# Nanobody mutations against a DUF4326 domain-containing protein

The target is a DUF4326 domain-containing protein from Cyanophyceae: MLKVVNGKRSGFIGKDVIYIGRANRYHCLSESVLRNQFVIGSDGNRDEVIEKYRRWLWLQVKAGLNGQNHQVFQEIVIISQLVKASAEIKLACYCVPEKCHGDVIKRCIEWMIESGI

The starting nanobody, numbered sequentially like the target: EVQLVESGGGVVQPGGSLRLSCAASGFSISTGVSYWYRQAAGIERELIARIDSGGTTTYVDSVKGRFTISRDNSENTMYLQMNSLRAEDTGLYYCAKILIGDHPFTSRKIWGQGTLVTVSS

Folding the sequences together gives this model.
């Protein structure tokens, strides 16, 4: 099972926890390759930013499935394998209960597993 | 229009070998993930072998070491080499392919019509 969690409440670090945000020196967190590069405001409202991220992630995944094995696709595959092997994997961000790019990642991985990719 | 056509099925004695072919048209066999399934009478269709775009293969335990999935991109064809066949391998064999959709996180699976393998003494 895969879920998006608020790392401030559930923790950002753990064997079943994957950080998906930008670099954060206060929490000693390195930038994730899955971070949302689109910014609320300059790139649109929350819904528009999430849609830009969805389209961007889809392009990365399609490229990976066609043999262009980029860092983003590699991370998605790693998470997919962890989800298959574990009872629960947590994608840690700052946004929950607000929707965010974590929901897009969750849907992507669920789709890959359901499709047998 | 996209299509998968299986061939190579037939009647074989236990311990024998068969090579199944899955010819693709309307798309490239080399991209995405490709599969072999089988279906025995009265049983749900079972995934038995998988090959991804990078050539990584996986098999169910019941066929490991006996069956080999492969593909030939120049012929746009996928194969299943079946060795050391057993009576319980009897069934209808299907190839399948996932075609990636245009919208994010969508796809459809396409199937061949199947080729019959009968293993009997």
């Amino acid at each position: 099972m895969l879920k998006v969690v608020n790392g401030k409440r559930s923790g950002f670090i753990g064997k079943d926890v994957i950080y998906i945000g930008r670099a954060n020196r206060y929490h000693c967190l390195s930038e994730s390759v899955l971070r949302n590069q689109f910014v609320i405001g300059s790139d649109g409202n929350r819904d528009e930013v999430i849609e830009k991220y969805r389209r961007w992630l889809w392009l990365q995944v399609k490229a990976g499935l066609n043999g262009q094995n980029h860092q983003v696709f590699q991370e998605i595959v790693i998470i997919s394998q962890l989800v298959k092997a574990s009872a629960e994997i947590k994608l840690a961000c700052y946004c929950v209960p607000e929707k965010c790019h974590g929901d897009v990642i969750k849907r992507c991985i669920e789709w890959m597993i359901e499709s047998g990719i | 229009e996209v299509q998968l056509v299986e061939s190579g099925g037939g009647v074989v004695q236990p311990g024998g070998s068969l090579r199944l072919s899955c010819a693709a048209s309307g798309f490239s066999i080399s991209t995405g993930v490709s599969y072999w399934y089988r279906q025995a009478a009265g049983i749900e269709r079972e995934l038995i072998a998988r090959i991804d775009s990078g050539g990584t293969t996986t098999y169910v335990d019941s066929v490991k070491g006996r069956f080999t999935i492969s593909r030939d991109n120049s012929e746009n064809t996928m194969y299943l080499q079946m060795n050391s066949l057993r009576a319980e391998d009897t069934g209808l064999y299907y190839c399948a392919k996932i075609l990636i959709g245009d919208h994010p996180f969508t796809s459809r699976k396409i199937w061949g019509q199947g080729t019959l393998v009968t293993v009997s003494s």

All structures and outcomes here are computed predictions, not experimental measurements.

## P104M

Binder P104, in CDR3, rests against target R54 and W58. Is P104M an upgrade on the starting baseline?

No, it is a predicted downgrade. Methionine keeps both partners and adds target R55, so the contacts do not explain the loss. Proline's rigid ring may help shape the loop.

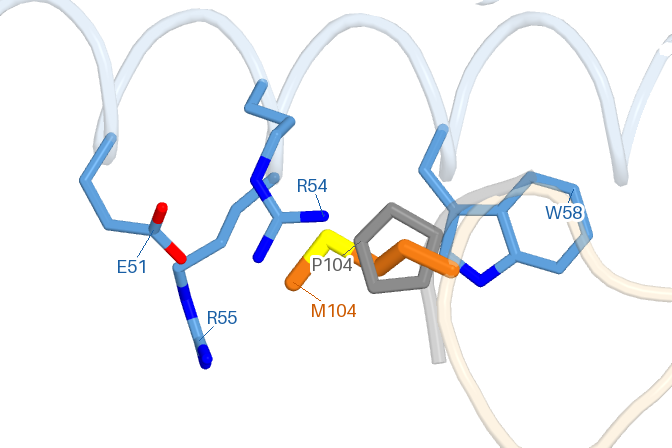
P104M beside target E51, R54, R55 and W58, with the old side chain gray, the new one orange and target residues blue. Here and below, any dashes link polar atoms that lie close in one sampled model; the discussion ignores those that don't recur across predictions.

## G101D

Binder G101, in CDR3, only grazes target W58 and K62. Does the G101D mutant retain less affinity than the baseline?

No, it is predicted to retain about the same, so glycine stays. The aspartate's backbone hydrogen-bonds to target W58, and binder D102 gains a salt bridge with target K62. Losses elsewhere, including binder I100's contact with target W58, may offset these gains.

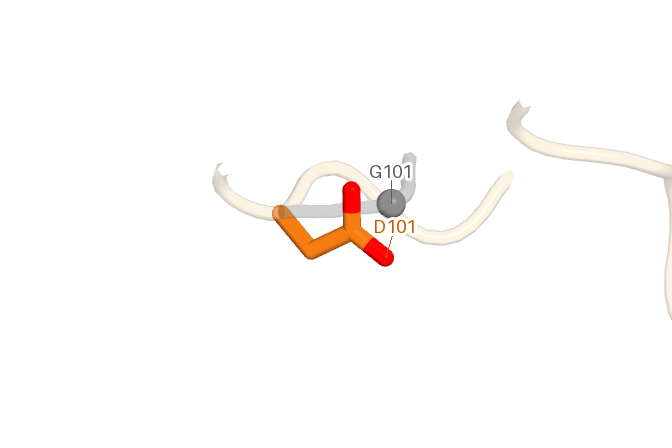
G101D, with no target residue near enough to draw.

## D102G

Binder D102, in CDR3, brushes target W58. What does D102G do to affinity?

Nothing meaningful: predicted affinity holds steady, and the baseline stands. Glycine makes the same faint contact, suggesting that the acidic side chain contributes little.

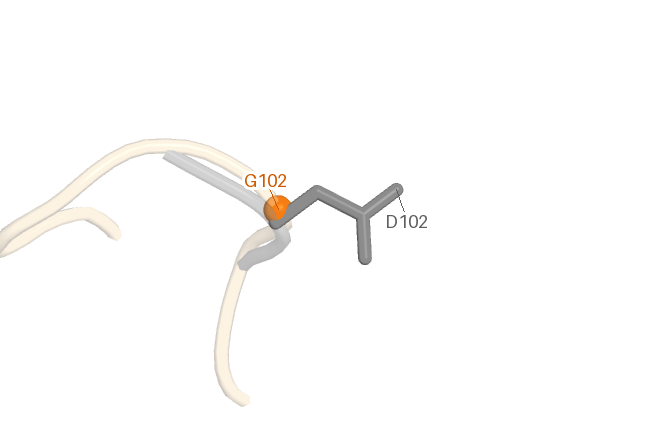
D102G, with no target residue in drawing range.

## K109N

Binder K109, in CDR3, has only marginal contact with target S115. Is K109N an upgrade?

No, it is modelled as more of a sidegrade and is not kept. The shorter asparagine has no lasting target contact, but there is probably little to lose.

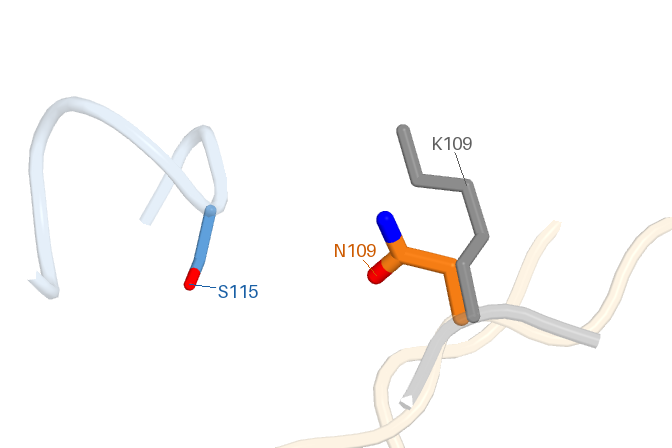
K109N near target S115.

## I98L

Binder I98, in CDR3, lies against target S115 and I117. Does the I98L mutant retain less affinity than the baseline?

No, it is predicted to hold more and becomes the baseline. Leucine touches the same residues, while binder Y35 loses a hydrogen bond to target G116 and binder I100 leaves target L65. These changes do not explain the gain, though branching farther from the backbone may give an easier fit.

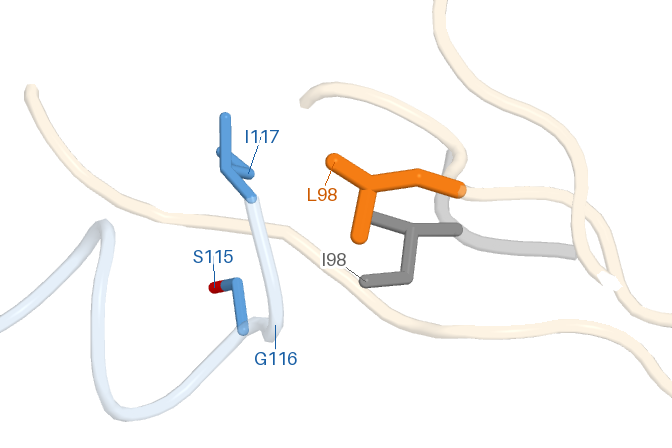
I98L beside target S115, G116 and I117.

## G101M

In the I98L baseline, binder G101 skims target W58. What does G101M do to affinity?

Computed affinity hardly moves, and glycine remains. Methionine also just skims that tryptophan, although the backbone of binder D102 gains a hydrogen bond to it. The added hydrophobic side chain apparently finds little to cover.

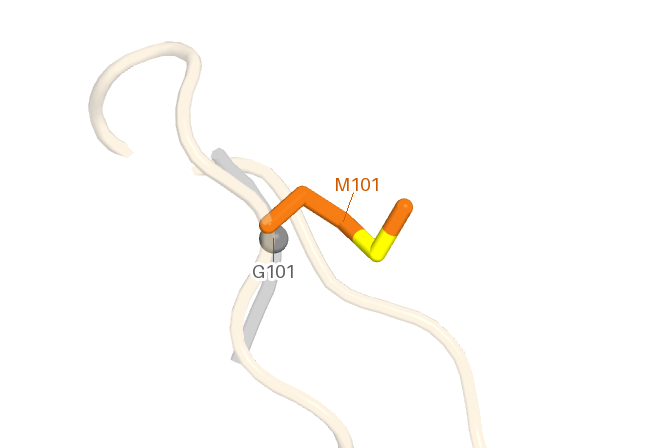
G101M, with no target residue close enough to show.

## G54H

Binder G54, in CDR2, makes no consistent contact with the target. Is G54H an upgrade?

No, the prediction is a sidegrade, leaving the baseline unchanged. Histidine leans on target G67 and hydrogen-bonds to its backbone. On a target loop, that bond may do little more than replace one with water.

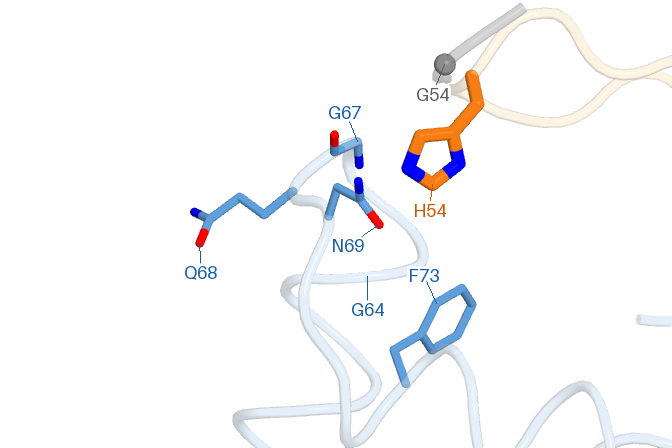
G54H with target G64, G67, Q68, N69 and F73.

## I100L

Binder I100, in CDR3, sits against target W58, K62 and W111. Does the I100L mutant retain less affinity than the baseline?

No, it is expected to hold more, and I100L joins I98L in the baseline. Leucine keeps those partners and reaches target L65, while the backbones of binder G101 and D102 gain hydrogen bonds to target W58. Its shape probably suits this largely nonpolar helical surface and lets the neighboring loop settle.

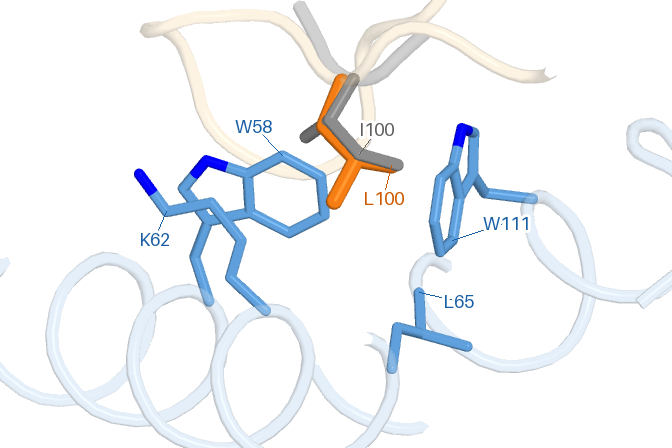
I100L among target W58, K62, L65 and W111.

## Y35T

Binder Y35, in CDR1, now hydrogen-bonds to the backbone of target S115 and covers target G116. What does Y35T do to affinity?

It lowers predicted affinity, so tyrosine stays. Threonine makes no stable target contact, and binder S107 loses its hydrogen bond to target S115. Although threonine also carries a hydroxyl, it is probably too short to span the gap.

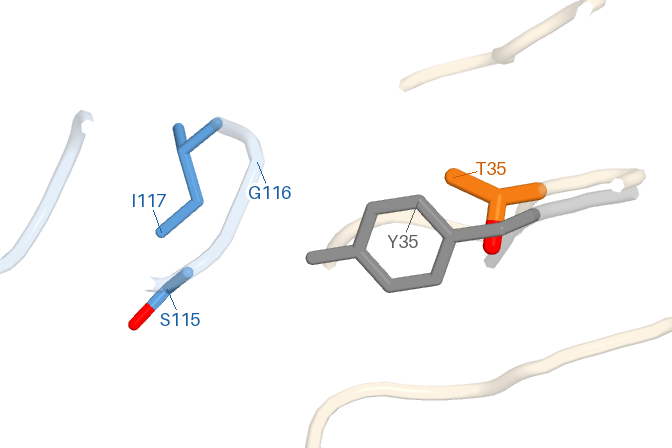
Y35T near target S115, G116 and I117.

## F105R

Binder F105, in CDR3, nestles among target L57, W58, V104, C108 and W111, and its backbone hydrogen-bonds to that last residue. Is F105R an upgrade?

No, it is a large predicted downgrade and is dropped. Arginine finds no steady partner, and the interface rearranges: binder L100 leaves target W111 and binder P104 leaves target R54 and R55, while new contacts include a hydrogen bond from binder H103 to target R54. This hydrophobic pocket between helices likely cannot accommodate a charge.

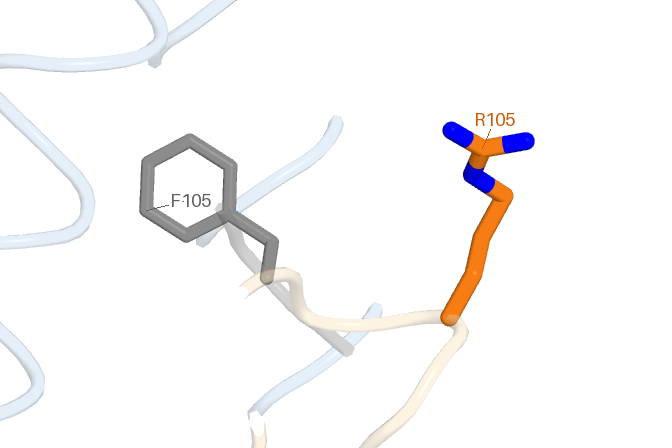
F105R, with the old binder laid onto the new pose and no target residue near enough to draw.

## G32S

Binder G32, in CDR1, uses its backbone to hydrogen-bond with target L65 and N66. Does the G32S mutant retain less affinity than the baseline?

No, modelled affinity is about the same, and the baseline stands. Serine preserves both bonds, which plausibly need no particular side chain. Binder K109 loses its bond to target S115 at no evident cost.

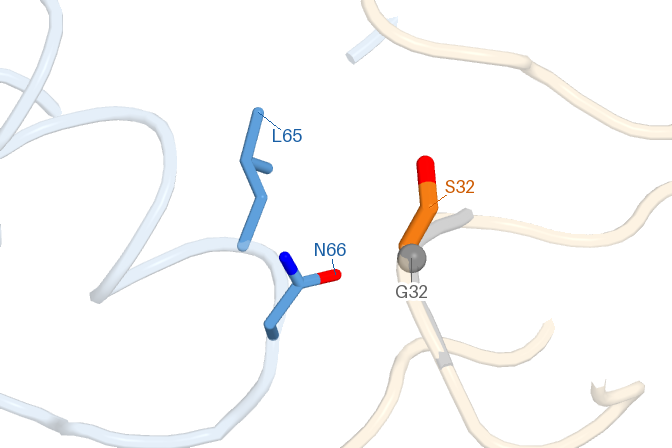
G32S beside target L65 and N66.

## G32K

Binder G32 again starts with its backbone bonds to target L65 and N66. What does G32K do to affinity?

Nothing meaningful in the prediction, so it is not kept. Lysine lies along both residues and hydrogen-bonds with each, and binder V33 gains contact with target I117. Losses in CDR3 may cancel this: binder L98 leaves target S115, and binder G101 and D102 lose their bonds to target W58.

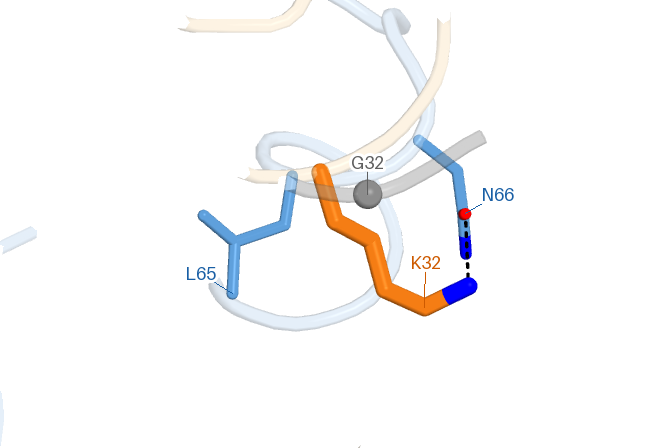
G32K beside target L65 and N66.

## L98E

Binder L98 rests on target S115 and I117. Is L98E an upgrade?

No, it is a computed downgrade, and leucine stays. Of those partners, glutamate keeps only target I117. Binder G32 and S53 lose contacts with target N66, though binder T31 gains one, and binder Y35 lifts off target G116. Holding a charge against a nonpolar side chain is probably costly.

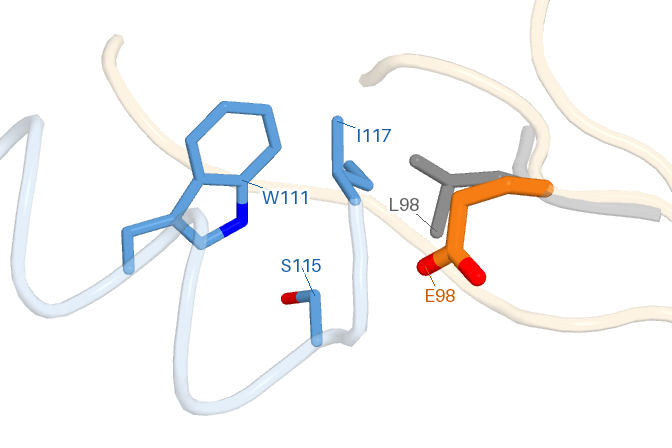
L98E with target W111, S115 and I117.

## K109N with I98L/I100L

In the I98L/I100L baseline, binder K109 hydrogen-bonds to the backbone of target S115. Does the K109N mutant retain less affinity in this setting?

No, it is again predicted to retain about the same, and lysine remains. Asparagine falls out of steady contact, and binder L98 also leaves target S115. The lysine's bond appears dispensable.

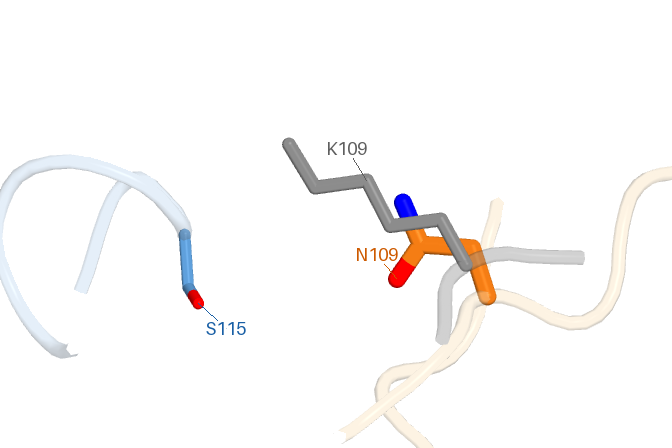
K109N near target S115.

## F105Y

Binder F105 fills the pocket lined by target L57, W58, V104, C108 and W111. What does F105Y do to affinity?

It sharply lowers predicted affinity, so phenylalanine stays. Tyrosine no longer packs against target L57 or V104, instead touching target R54 and R107 and hydrogen-bonding to the backbone of target V104. Binder Y35 and L98 also lose contacts around target S115. Making room for the polar hydroxyl probably shifts the ring and disturbs the wider interface.

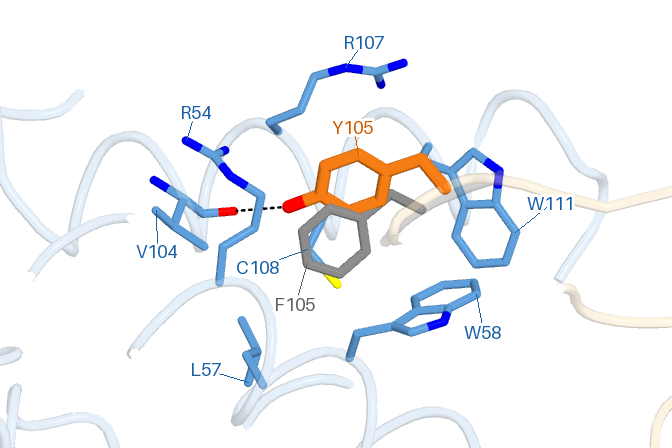
F105Y among target R54, L57, W58, V104, R107, C108 and W111.

## S53G

Binder S53, in CDR2, hydrogen-bonds to the backbones of target L65 and G67 and touches target N66. Is S53G an upgrade?

Yes, it is a predicted upgrade and enters the baseline. Glycine bonds backbone to backbone with target L65, binder V33 now meets that leucine, and binder L98 reaches target W111. Removing the side chain may allow a closer approach, outweighing the hydrogen bonds lost here, from binder F105 to target W111, and from binder S107 to target S115.

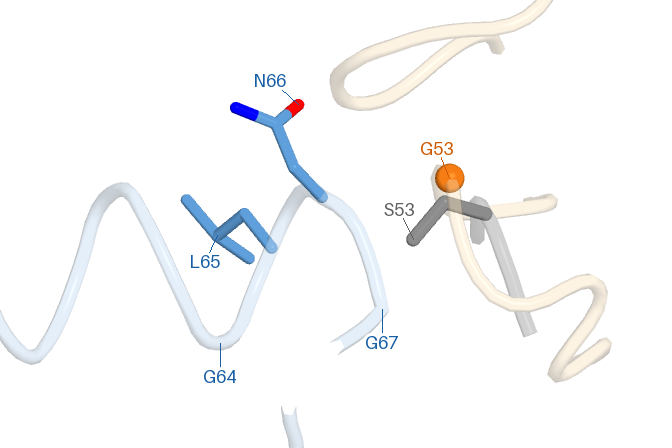
S53G beside target G64, L65, N66 and G67.

## R50M

Binder R50, in CDR2, hydrogen-bonds to the backbone of target G116 and rests on target I117, close to the like charge of target K84. Does the R50M mutant retain less affinity than the baseline?

No, expected affinity is about the same, and arginine stays. Methionine only grazes target G116. Relief from charge repulsion may balance the lost contacts.

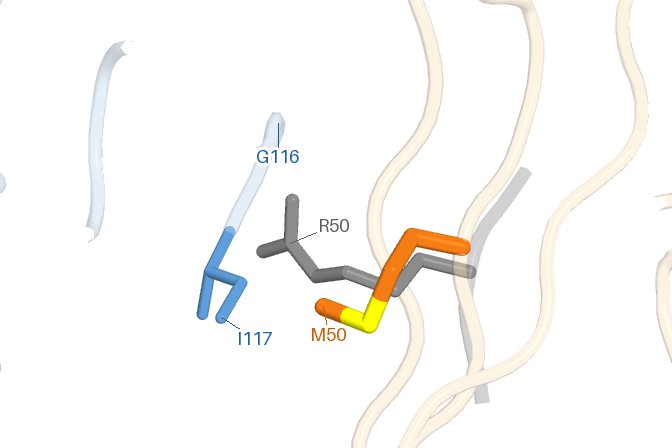
R50M near target G116 and I117.

## S53G/I98L/I100L

The best design overall carries S53G/I98L/I100L and is predicted to bind far better than the start: EVQLVESGGGVVQPGGSLRLSCAASGFSISTGVSYWYRQAAGIERELIARIDGGGTTTYVDSVKGRFTISRDNSENTMYLQMNSLRAEDTGLYYCAKLLLGDHPFTSRKIWGQGTLVTVSS

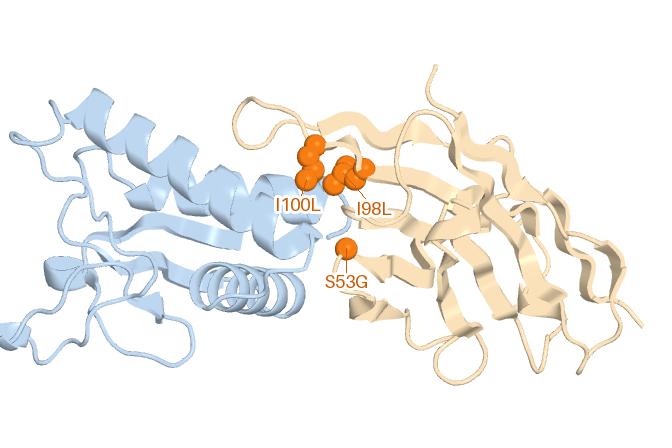
The final complex, with the target pale blue, the binder pale orange and the S53G/I98L/I100L mutations as orange spheres.

The predictions favor a hydrophobic CDR3 fitted to the helical surface around target W58 and W111. Binder F105 is the most sensitive position tested, with both a charge and an added hydroxyl faring far worse. Leucine is preferred to isoleucine at binder positions 98 and 100, and proline to methionine at 104.

Outside CDR3, the predictions favor glycine at binder position 53, against target L65, and the long reach of tyrosine at binder position 35, toward target S115 and G116. The mutations tried at binder positions 32, 50, 54, 101, 102 and 109 make little difference, even when they add hydrogen bonds.

On this computed evidence, a binder should keep its nonpolar core closely fitted and avoid polar groups at 105, an acid at 98, a short side chain at 35 and a flexible replacement for proline at 104.